Designing a nanobody against a Rothia PKD domain-containing protein

An aspartate on a helix, with a glutamate as its neighbour, marks the binding site on this PKD domain-containing protein from Rothia. Close by runs a strand on which acidic and hydrophobic residues alternate.

The target sequence, possibly one domain of the protein, is: MRTDRRTGQTYLCTPKTPEGQDPAPVEYTLPDGEVIEAPAPIVVNAEDFRNLGILPSTAHQERAPHTLKNYNTNFWASPQEQTFDIEMGGVPVQVRATPVSYRFDYGDGESLNTVNAGYQLGEEVWDEPTPTSHKYVQPGDYTYAVTTFYRGEFSVAGGPWQVIDGTGEAVSEGQLVRVWRTQVGLVADDCSADGGAWGCPGTDR

The starting binder is a nanobody (VHH): QVQLVESGGGLVQVGGSLRLSCVVSGSTFDDSSVGWYRQAPGKRREMVADIKSNGTKIYAGSVKGRFTISRDNAKKTSYLQMNNVKPEDTGVYYCRLEGDGEYWGQGTQVTVSS

Here is the predicted structure of the unmutated complex.
């Protein structure tokens, strides 16, 4: 189904014949009044959508890059809707990508699939679970990333928005997570003086 | 084992022209889409142009009427003809192949000087 840009009317597109013959040419009226004839209706498909260079959400960690073994480490994403202005067959097309779900990969073999981007707690808040928080059971260095999944829509020559059949995805830049041992009774300011001590970088964490 | 090698970058005057090439090896190429992306310092990588296996061309609005993408399946090569270049066109240009997998070249620098 598509809208005639000149009249604003929406009508059912003529289906292909049983043999898959080409659809009839379509006229598009640009905002400046110029008329362009396309040999077929302009469609942004899933492949086109994925090829636009959709950006990932920004991946966040409370007190990055540091956390403690067995603590609830808060992670969240900052998603954003994105719009792309492109040209297909001489016709301007807008595409928009709307974030709809996330996969949090925590780097220790665990992941979470969710519709929740999470939220920041604040630097004074420790060990508070959130919908997207994670506990590491071993000290060490891990790489954390968030994949954002997008629903796509497109508008041809300023016409009505149409849904793209398929989804896009984008993976954030990997972020270092440095997991320290919990050390009872020690002040954690001395790793530069004793790099070999337990709980410090480069030790058995 | 798929490799993409960009060439043709360099220094070009505002209003001038430059042609980039991307030679692909180790793939069927004919069944893949191939595209050009650019990244300026401090900016995100953005799509510039894409050409599908069936020859359909897609351009970013910012390069409309100035850049032309093409492909030569016999040589497994994509071209980006850049005309009437602007300072905003400065950046590293990457070739991208999309088919059975996604592959990127290492990029070629384009610098537009006034």
């Amino acid at each position: 189904m598509r809208t005639d840009r000149r009249t604003g009317q929406t009508y059912l597109c003529t289906p292909k014949t049983p043999e898959g013959q080409d659809p009839a040419p379509v006229e598009y009226t640009l905002p400046d009044g110029e008329v362009i004839e396309a040999p077929a209706p302009i469609v942004v498909n899933a492949e086109d959508f994925r090829n636009l260079g959709i950006l990932p959400s920004t991946a966040h960690q409370e007190r990055a890059p540091h956390t403690l073994k067995n603590y609830n480490t808060n992670f969240w994403a900052s998603p954003q809707e994105q719009t792309f202005d492109i040209e297909m067959g001489g016709v301007p097309v807008q595409v928009r990508a709307t974030p709809v779900s996330y996969r949090f990969d925590y780097g220790d073999g665990e992941s979470l699939n969710t519709v929740n981007a999470g939220y920041q707690l604040g630097e004074e808040v420790w060990d508070e679970p959130t919908p997207t928080s994670h506990k590491y059971v071993q000290p060490g260095d891990y790489t954390y990333a968030v994949t954002t999944f997008y629903r796509g829509e497109f508008s041809v020559a300023g016409g009505p928005w149409q849904v793209i059949d398929g989804t896009g995805e984008a993976v954030s830049e990997g972020q270092l997570v440095r997991v320290w041992r919990t050390q009872v009774g020690l002040v954690a300011d001395d790793c530069s003086a004793d790099g070999g001590a337990w709980g410090c970088p480069g030790t058995d964490r | 084992q798929v490799q993409l090698v960009e060439s043709g970058g360099g220094l070009v005057q505002v209003g001038g022209s430059l042609r980039l090439s991307c030679v692909v090896s180790g793939s069927t190429f004919d069944d893949s889409s191939v595209g050009w992306y650019r990244q300026a310092p401090g900016k995100r990588r953005e799509m510039v142009a894409d050409i599908k296996s069936n020859g359909t061309k897609i351009y970013a609005g910012s390069v409309k009427g100035r850049f032309t993408i093409s492909r030569d399946n016999a040589k497994k090569t994509s071209y980006l003809q850049m005309n009437n270049v602007k300072p905003e066109d400065t950046g590293v240009y990457y070739c991208r192949l999309e088919g059975d997998g996604e592959y990127w070249g290492q990029g070629t620098q384009v610098t537009v000087s006034s």

Residues are numbered sequentially along each chain, not by an antibody scheme. All structures and effects described here are predictions from a model, and none has been checked by experiment. Each mutant is made from the running best, initially the starting nanobody, and compared with it.

What does Lys52Arg do in the binder's CDR2, where the lysine forms a salt bridge with target Asp48? It is expected to reduce affinity. No reliable binding pose emerges, although the charge is preserved, so contacts cannot explain the result.

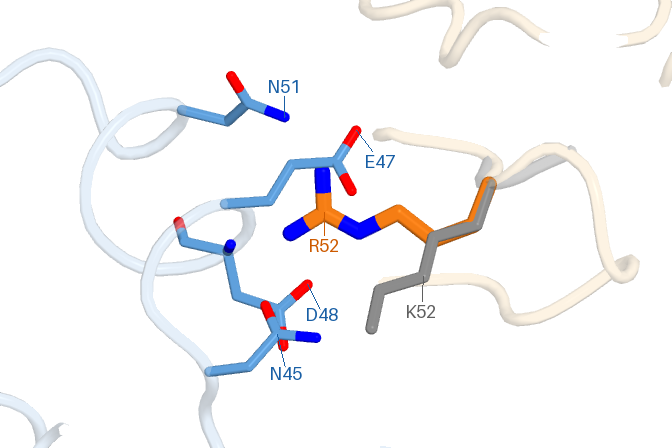
Lys52Arg overlaid on the earlier pose, with the old side chain gray, the new one orange, and target Asn45, Glu47, Asp48 and Asn51 blue. Throughout, dashed lines are the polar contacts of just the one model drawn; the text counts only contacts that most of the models share.

What if Lys52Ile replaces that same lysine while Arg96Pro replaces a CDR3 arginine that hydrogen-bonds to target Asn51? The pair is expected to reduce affinity. The mutant cannot be placed with confidence. Losing two positive charges beside an acidic helix may be responsible, but neither replacement can be singled out.

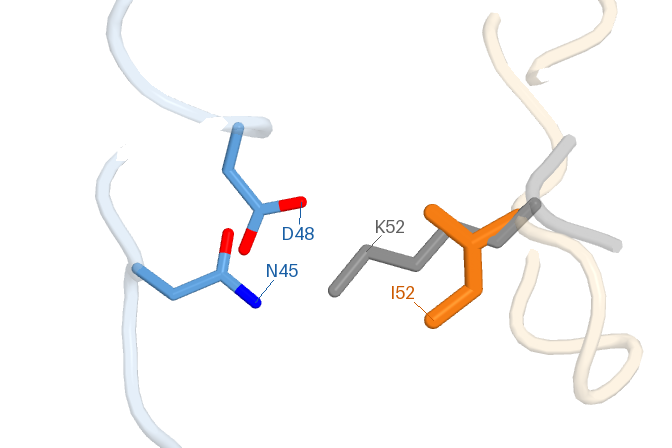
Lys52Ile overlaid on the earlier pose, beside target Asn45 and Asp48.

How do Ile58Leu and Arg96Asp fare, given that the CDR2 isoleucine rests against target Asp48, Ile86 and Met88 and the arginine bonds to target Asn51? Together they are expected to reduce affinity. The pose is uncertain; the acidic helix may repel the aspartate, or leucine may fit less well.

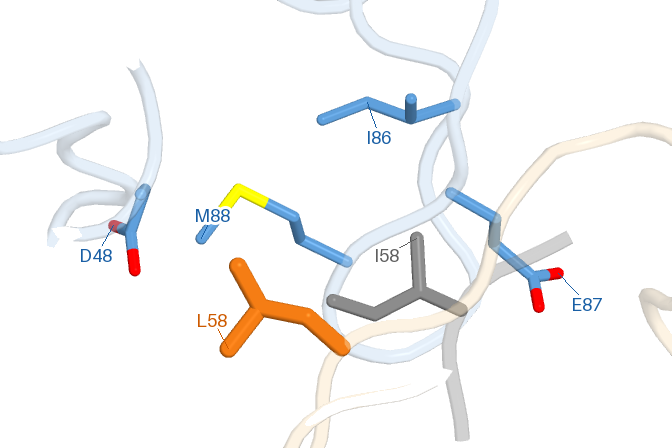
Ile58Leu beside target Asp48, Ile86, Glu87 and Met88.

Binder Ser33, in CDR1, hydrogen-bonds to target Glu47, and binder Tyr59, in CDR2, pairs its backbone with that of target Glu87. What follows from Ser33Gly with Tyr59Ser? This mutant is expected to reduce affinity. No dependable complex is modelled, and the loss of either side chain could be the cause.

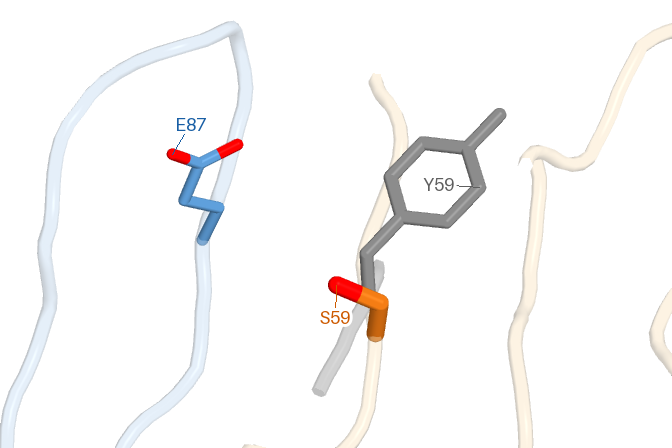
Tyr59Ser beside target Glu87.

What about Tyr59Met with Arg96Tyr, at the positions that bond to target Glu87 and Asn51? These replacements are expected to reduce affinity. With the pose unresolved, the effects of removing the ring at one position and the charge at the other cannot be separated.

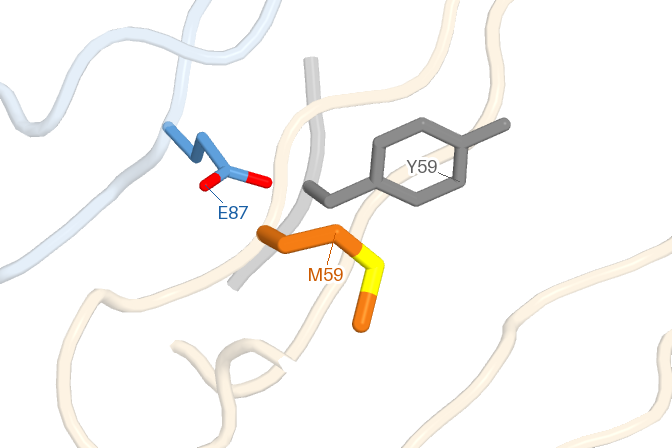
Tyr59Met beside target Glu87.

What happens when Lys52Arg, at the bridge to target Asp48, comes with Glu98Lys, at a CDR3 glutamate that only grazes target Glu47 and Asn51? The combination is expected to enhance affinity and becomes the running best. Arg52 bridges to target Asp48 and hydrogen-bonds to the backbone of target Val43, while Lys98 lies against target Glu47. Elsewhere, binder Arg96 gains a salt bridge with target Glu47, and binder Tyr37 and Arg44 gain hydrogen bonds to target Asn51 and the Ile54 backbone, respectively. Binder Met47 loses contact with target Leu52. Since Lys52Arg alone was unfavorable, Glu98Lys appears to make the difference, probably by reversing a negative charge near the acidic helix.

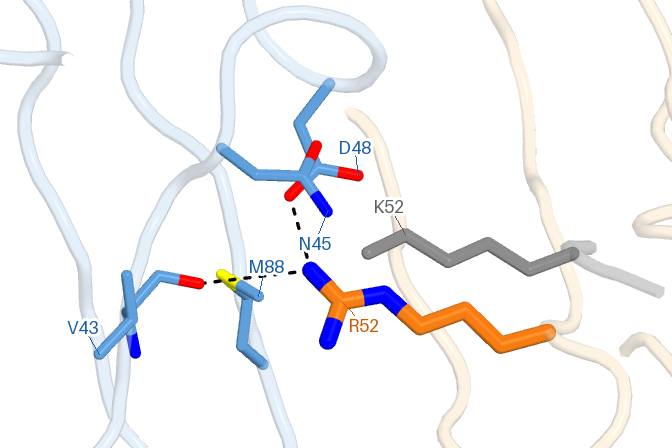
Lys52Arg beside target Val43, Asn45, Asp48 and Met88.

Binder Ser33 has no steady target contact in this running best, so what does Ser33Gly do alone? It is expected to leave affinity about the same and is not kept. Glycine makes no lasting contact either, which suggests that the hydroxyl contributes little here.

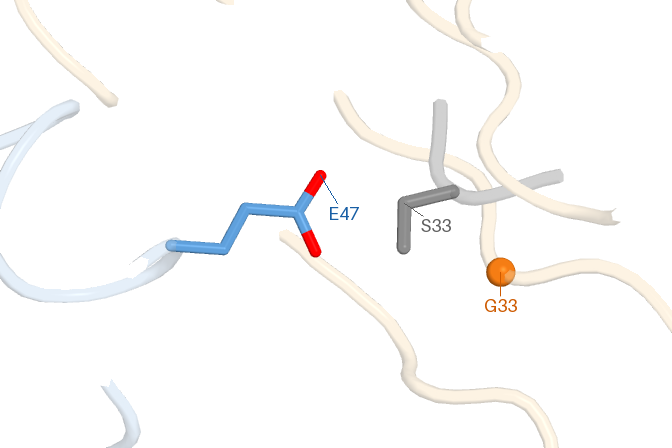
Ser33Gly near target Glu47.

How does the binder respond to Tyr59Gln, where the tyrosine bonds through its backbone to target Glu87? The replacement is expected to reduce affinity. The backbone bond survives, but binder Tyr37 loses a hydrogen bond and packing with target Asn51, and binder Arg44 loses its bond to target Ile54. The ring at position 59 may help seat the wider interface.

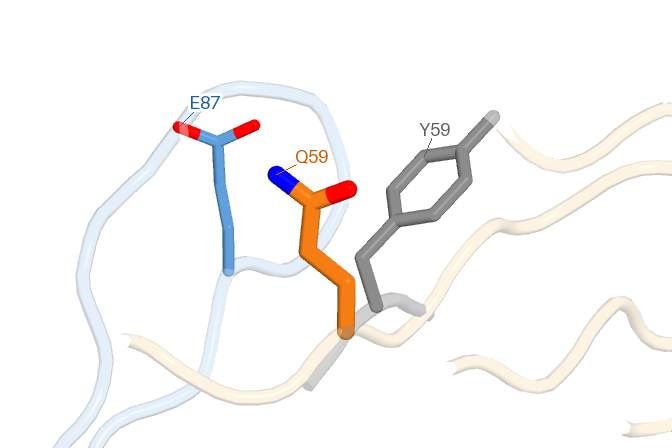
Tyr59Gln beside target Glu87.

In CDR2, Lys57 brushes target Glu87, Met88 and Gly89, while Ile58 leans on target Met88. What comes of Lys57Tyr with Ile58Ala? They are expected to reduce affinity sharply. No convincing pose remains. Alanine may be too short to reach the methionine, though the tyrosine could also contribute.

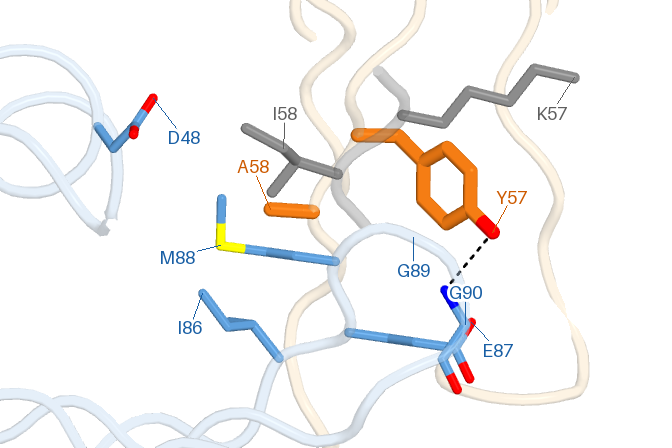
Lys57Tyr and Ile58Ala near target Asp48, Ile86, Glu87, Met88 and Gly89.

What does Thr56Leu do at a CDR2 position with no consistent target contact? It is expected to enhance affinity and is carried forward. Leu56 settles against target Met88, so the longer, nonpolar side chain probably adds hydrophobic contact that threonine could not supply.

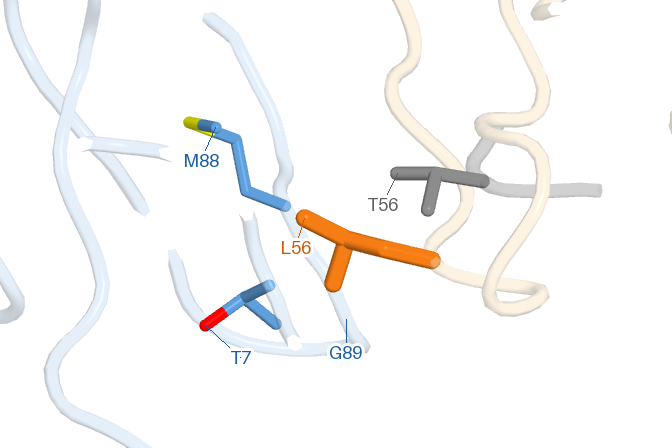
Thr56Leu near target Thr7, Met88 and Gly89.

And Ile58Asn, which replaces the binder's isoleucine against target Met88? This is expected to reduce affinity greatly. The mutant has no trustworthy pose, and a polar amide is plausibly a poor partner for methionine.

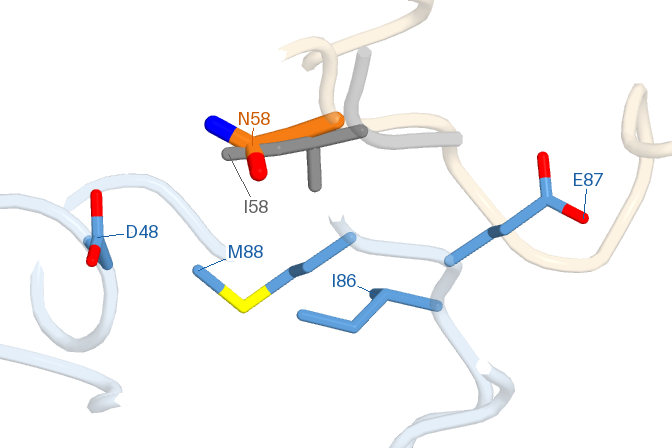
Ile58Asn beside target Asp48, Ile86, Glu87 and Met88.

What is the effect of Arg52Tyr, at the binder's salt bridge to target Asp48? It is expected to reduce affinity by a wide margin. The nanobody adopts a different pose, with Tyr52 against target Gly159 and Pro160, suggesting that the positive charge helps hold it at the original site.

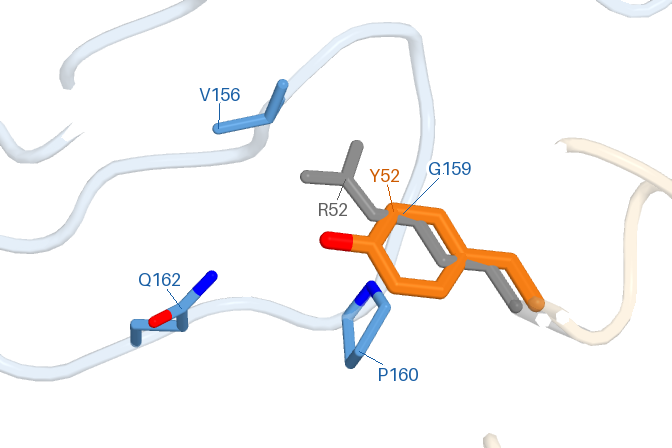
Arg52Tyr near target Val156, Gly159, Pro160 and Gln162, with the earlier binder overlaid on the mutant's pose.

How does Ile58Phe fare, putting an aromatic ring where isoleucine meets target Met88? It is expected to reduce affinity steeply. Phe58 touches target Asp48, Ile86 and Met88, so lost contact does not explain the outcome. The position may need isoleucine's shape as well as its hydrophobicity.

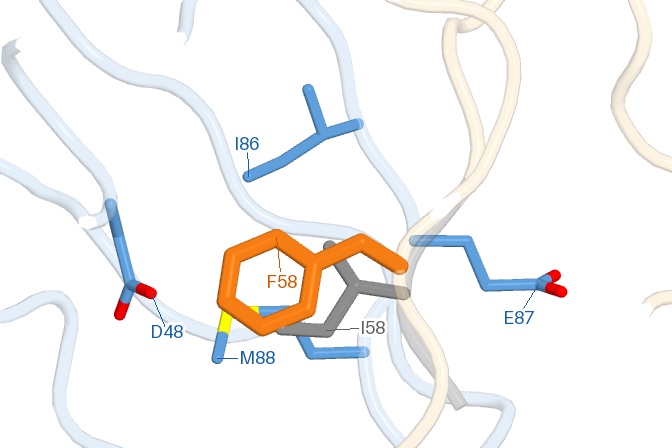
Ile58Phe beside target Asp48, Ile86, Glu87 and Met88.

What if Arg52Ile and Tyr59His change both the residue bridging to target Asp48 and the one paired with the backbone of target Glu87? The mutant is expected to reduce affinity severely. It cannot be positioned reliably. The missing charge is a plausible cause, but histidine may share the responsibility.

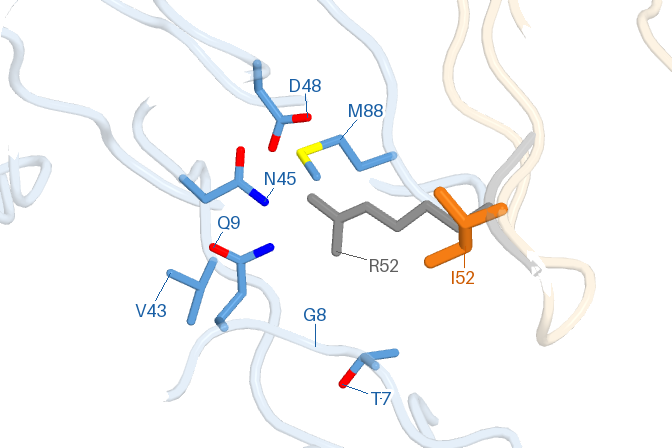
Arg52Ile overlaid on the earlier pose, near target Val43, Asn45, Asp48 and Met88.

What happens when Arg52Lys restores the original residue at the bridge to target Asp48? Affinity is expected to stay roughly level, and the running best keeps arginine. Lysine forms the same salt bridge, so in this background either positive side chain seems to serve.

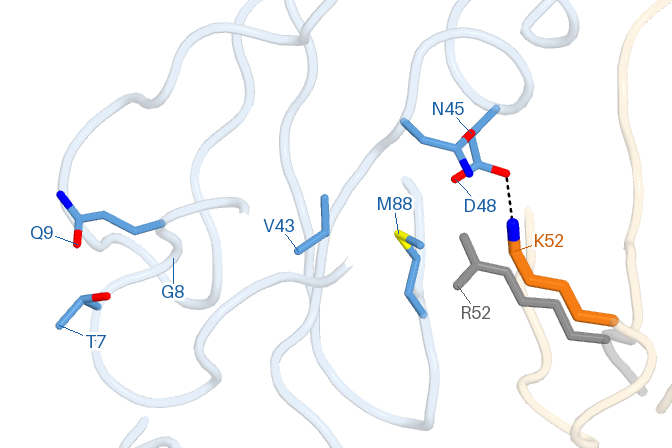
Arg52Lys near target Val43, Asn45, Asp48 and Met88.

What does Ser33Arg do in CDR1, where the serine still lacks a steady target partner? It is expected to enhance affinity and joins the running best. Arg33 lies along target Glu47 and forms salt bridges with both Glu47 and Asp48. Binder Tyr59 also gains packing against target Glu87, while binder Arg44 loses its bond to the backbone of target Ile54. Arginine's reach and charge probably let it engage an acidic pair that serine and glycine leave alone in this pose.

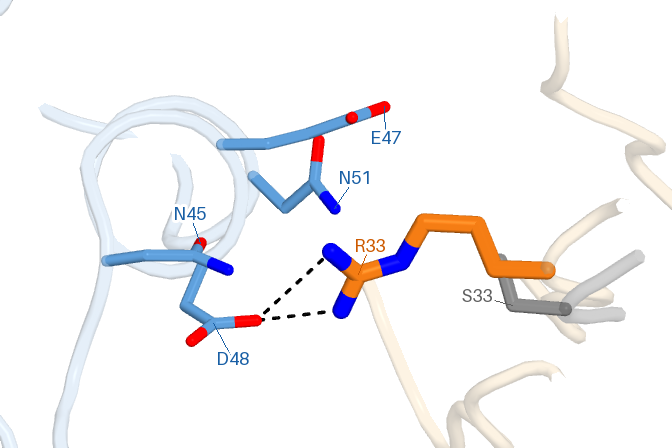
Ser33Arg beside target Asn45, Glu47, Asp48 and Asn51.

The best design overall carries Ser33Arg, Lys52Arg, Thr56Leu and Glu98Lys. Together they are expected to enhance affinity greatly over the start, although the modelled interface is only moderately confident.

Its sequence is: QVQLVESGGGLVQVGGSLRLSCVVSGSTFDDSRVGWYRQAPGKRREMVADIRSNGLKIYAGSVKGRFTISRDNAKKTSYLQMNNVKPEDTGVYYCRLKGDGEYWGQGTQVTVSS

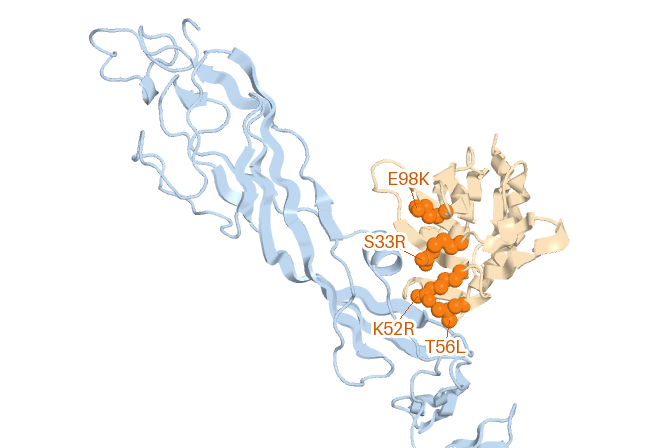
The whole final complex, with the target pale blue, the binder pale orange and the side chains that differ from the start as orange spheres.

The predictions favor a binder that meets target Glu47 and Asp48 with long, positive side chains: arginine at position 33, arginine or lysine at 52, and lysine at 98. Context matters, since arginine at 52 is unfavorable while position 98 remains glutamate. Binder Arg96 links target Glu47 and Asn51, though it was never replaced on its own. Binder Asp50 remains close to the like-charged target Asp48, with no mutant to show whether that matters.

Around target Met88, the predictions favor leucine at binder position 56 and isoleucine at 58. The backbones of binder Lys57, Tyr59 and Gly61 pair with those of target Gly89, Glu87 and Asp85, and tyrosine remains the preferred side chain at 59. The changes to avoid, by these predictions, are removing positive charge opposite the acidic helix, putting a polar or bulky aromatic residue at 58, and treating Tyr59 as dispensable because its hydrogen bond comes from the backbone.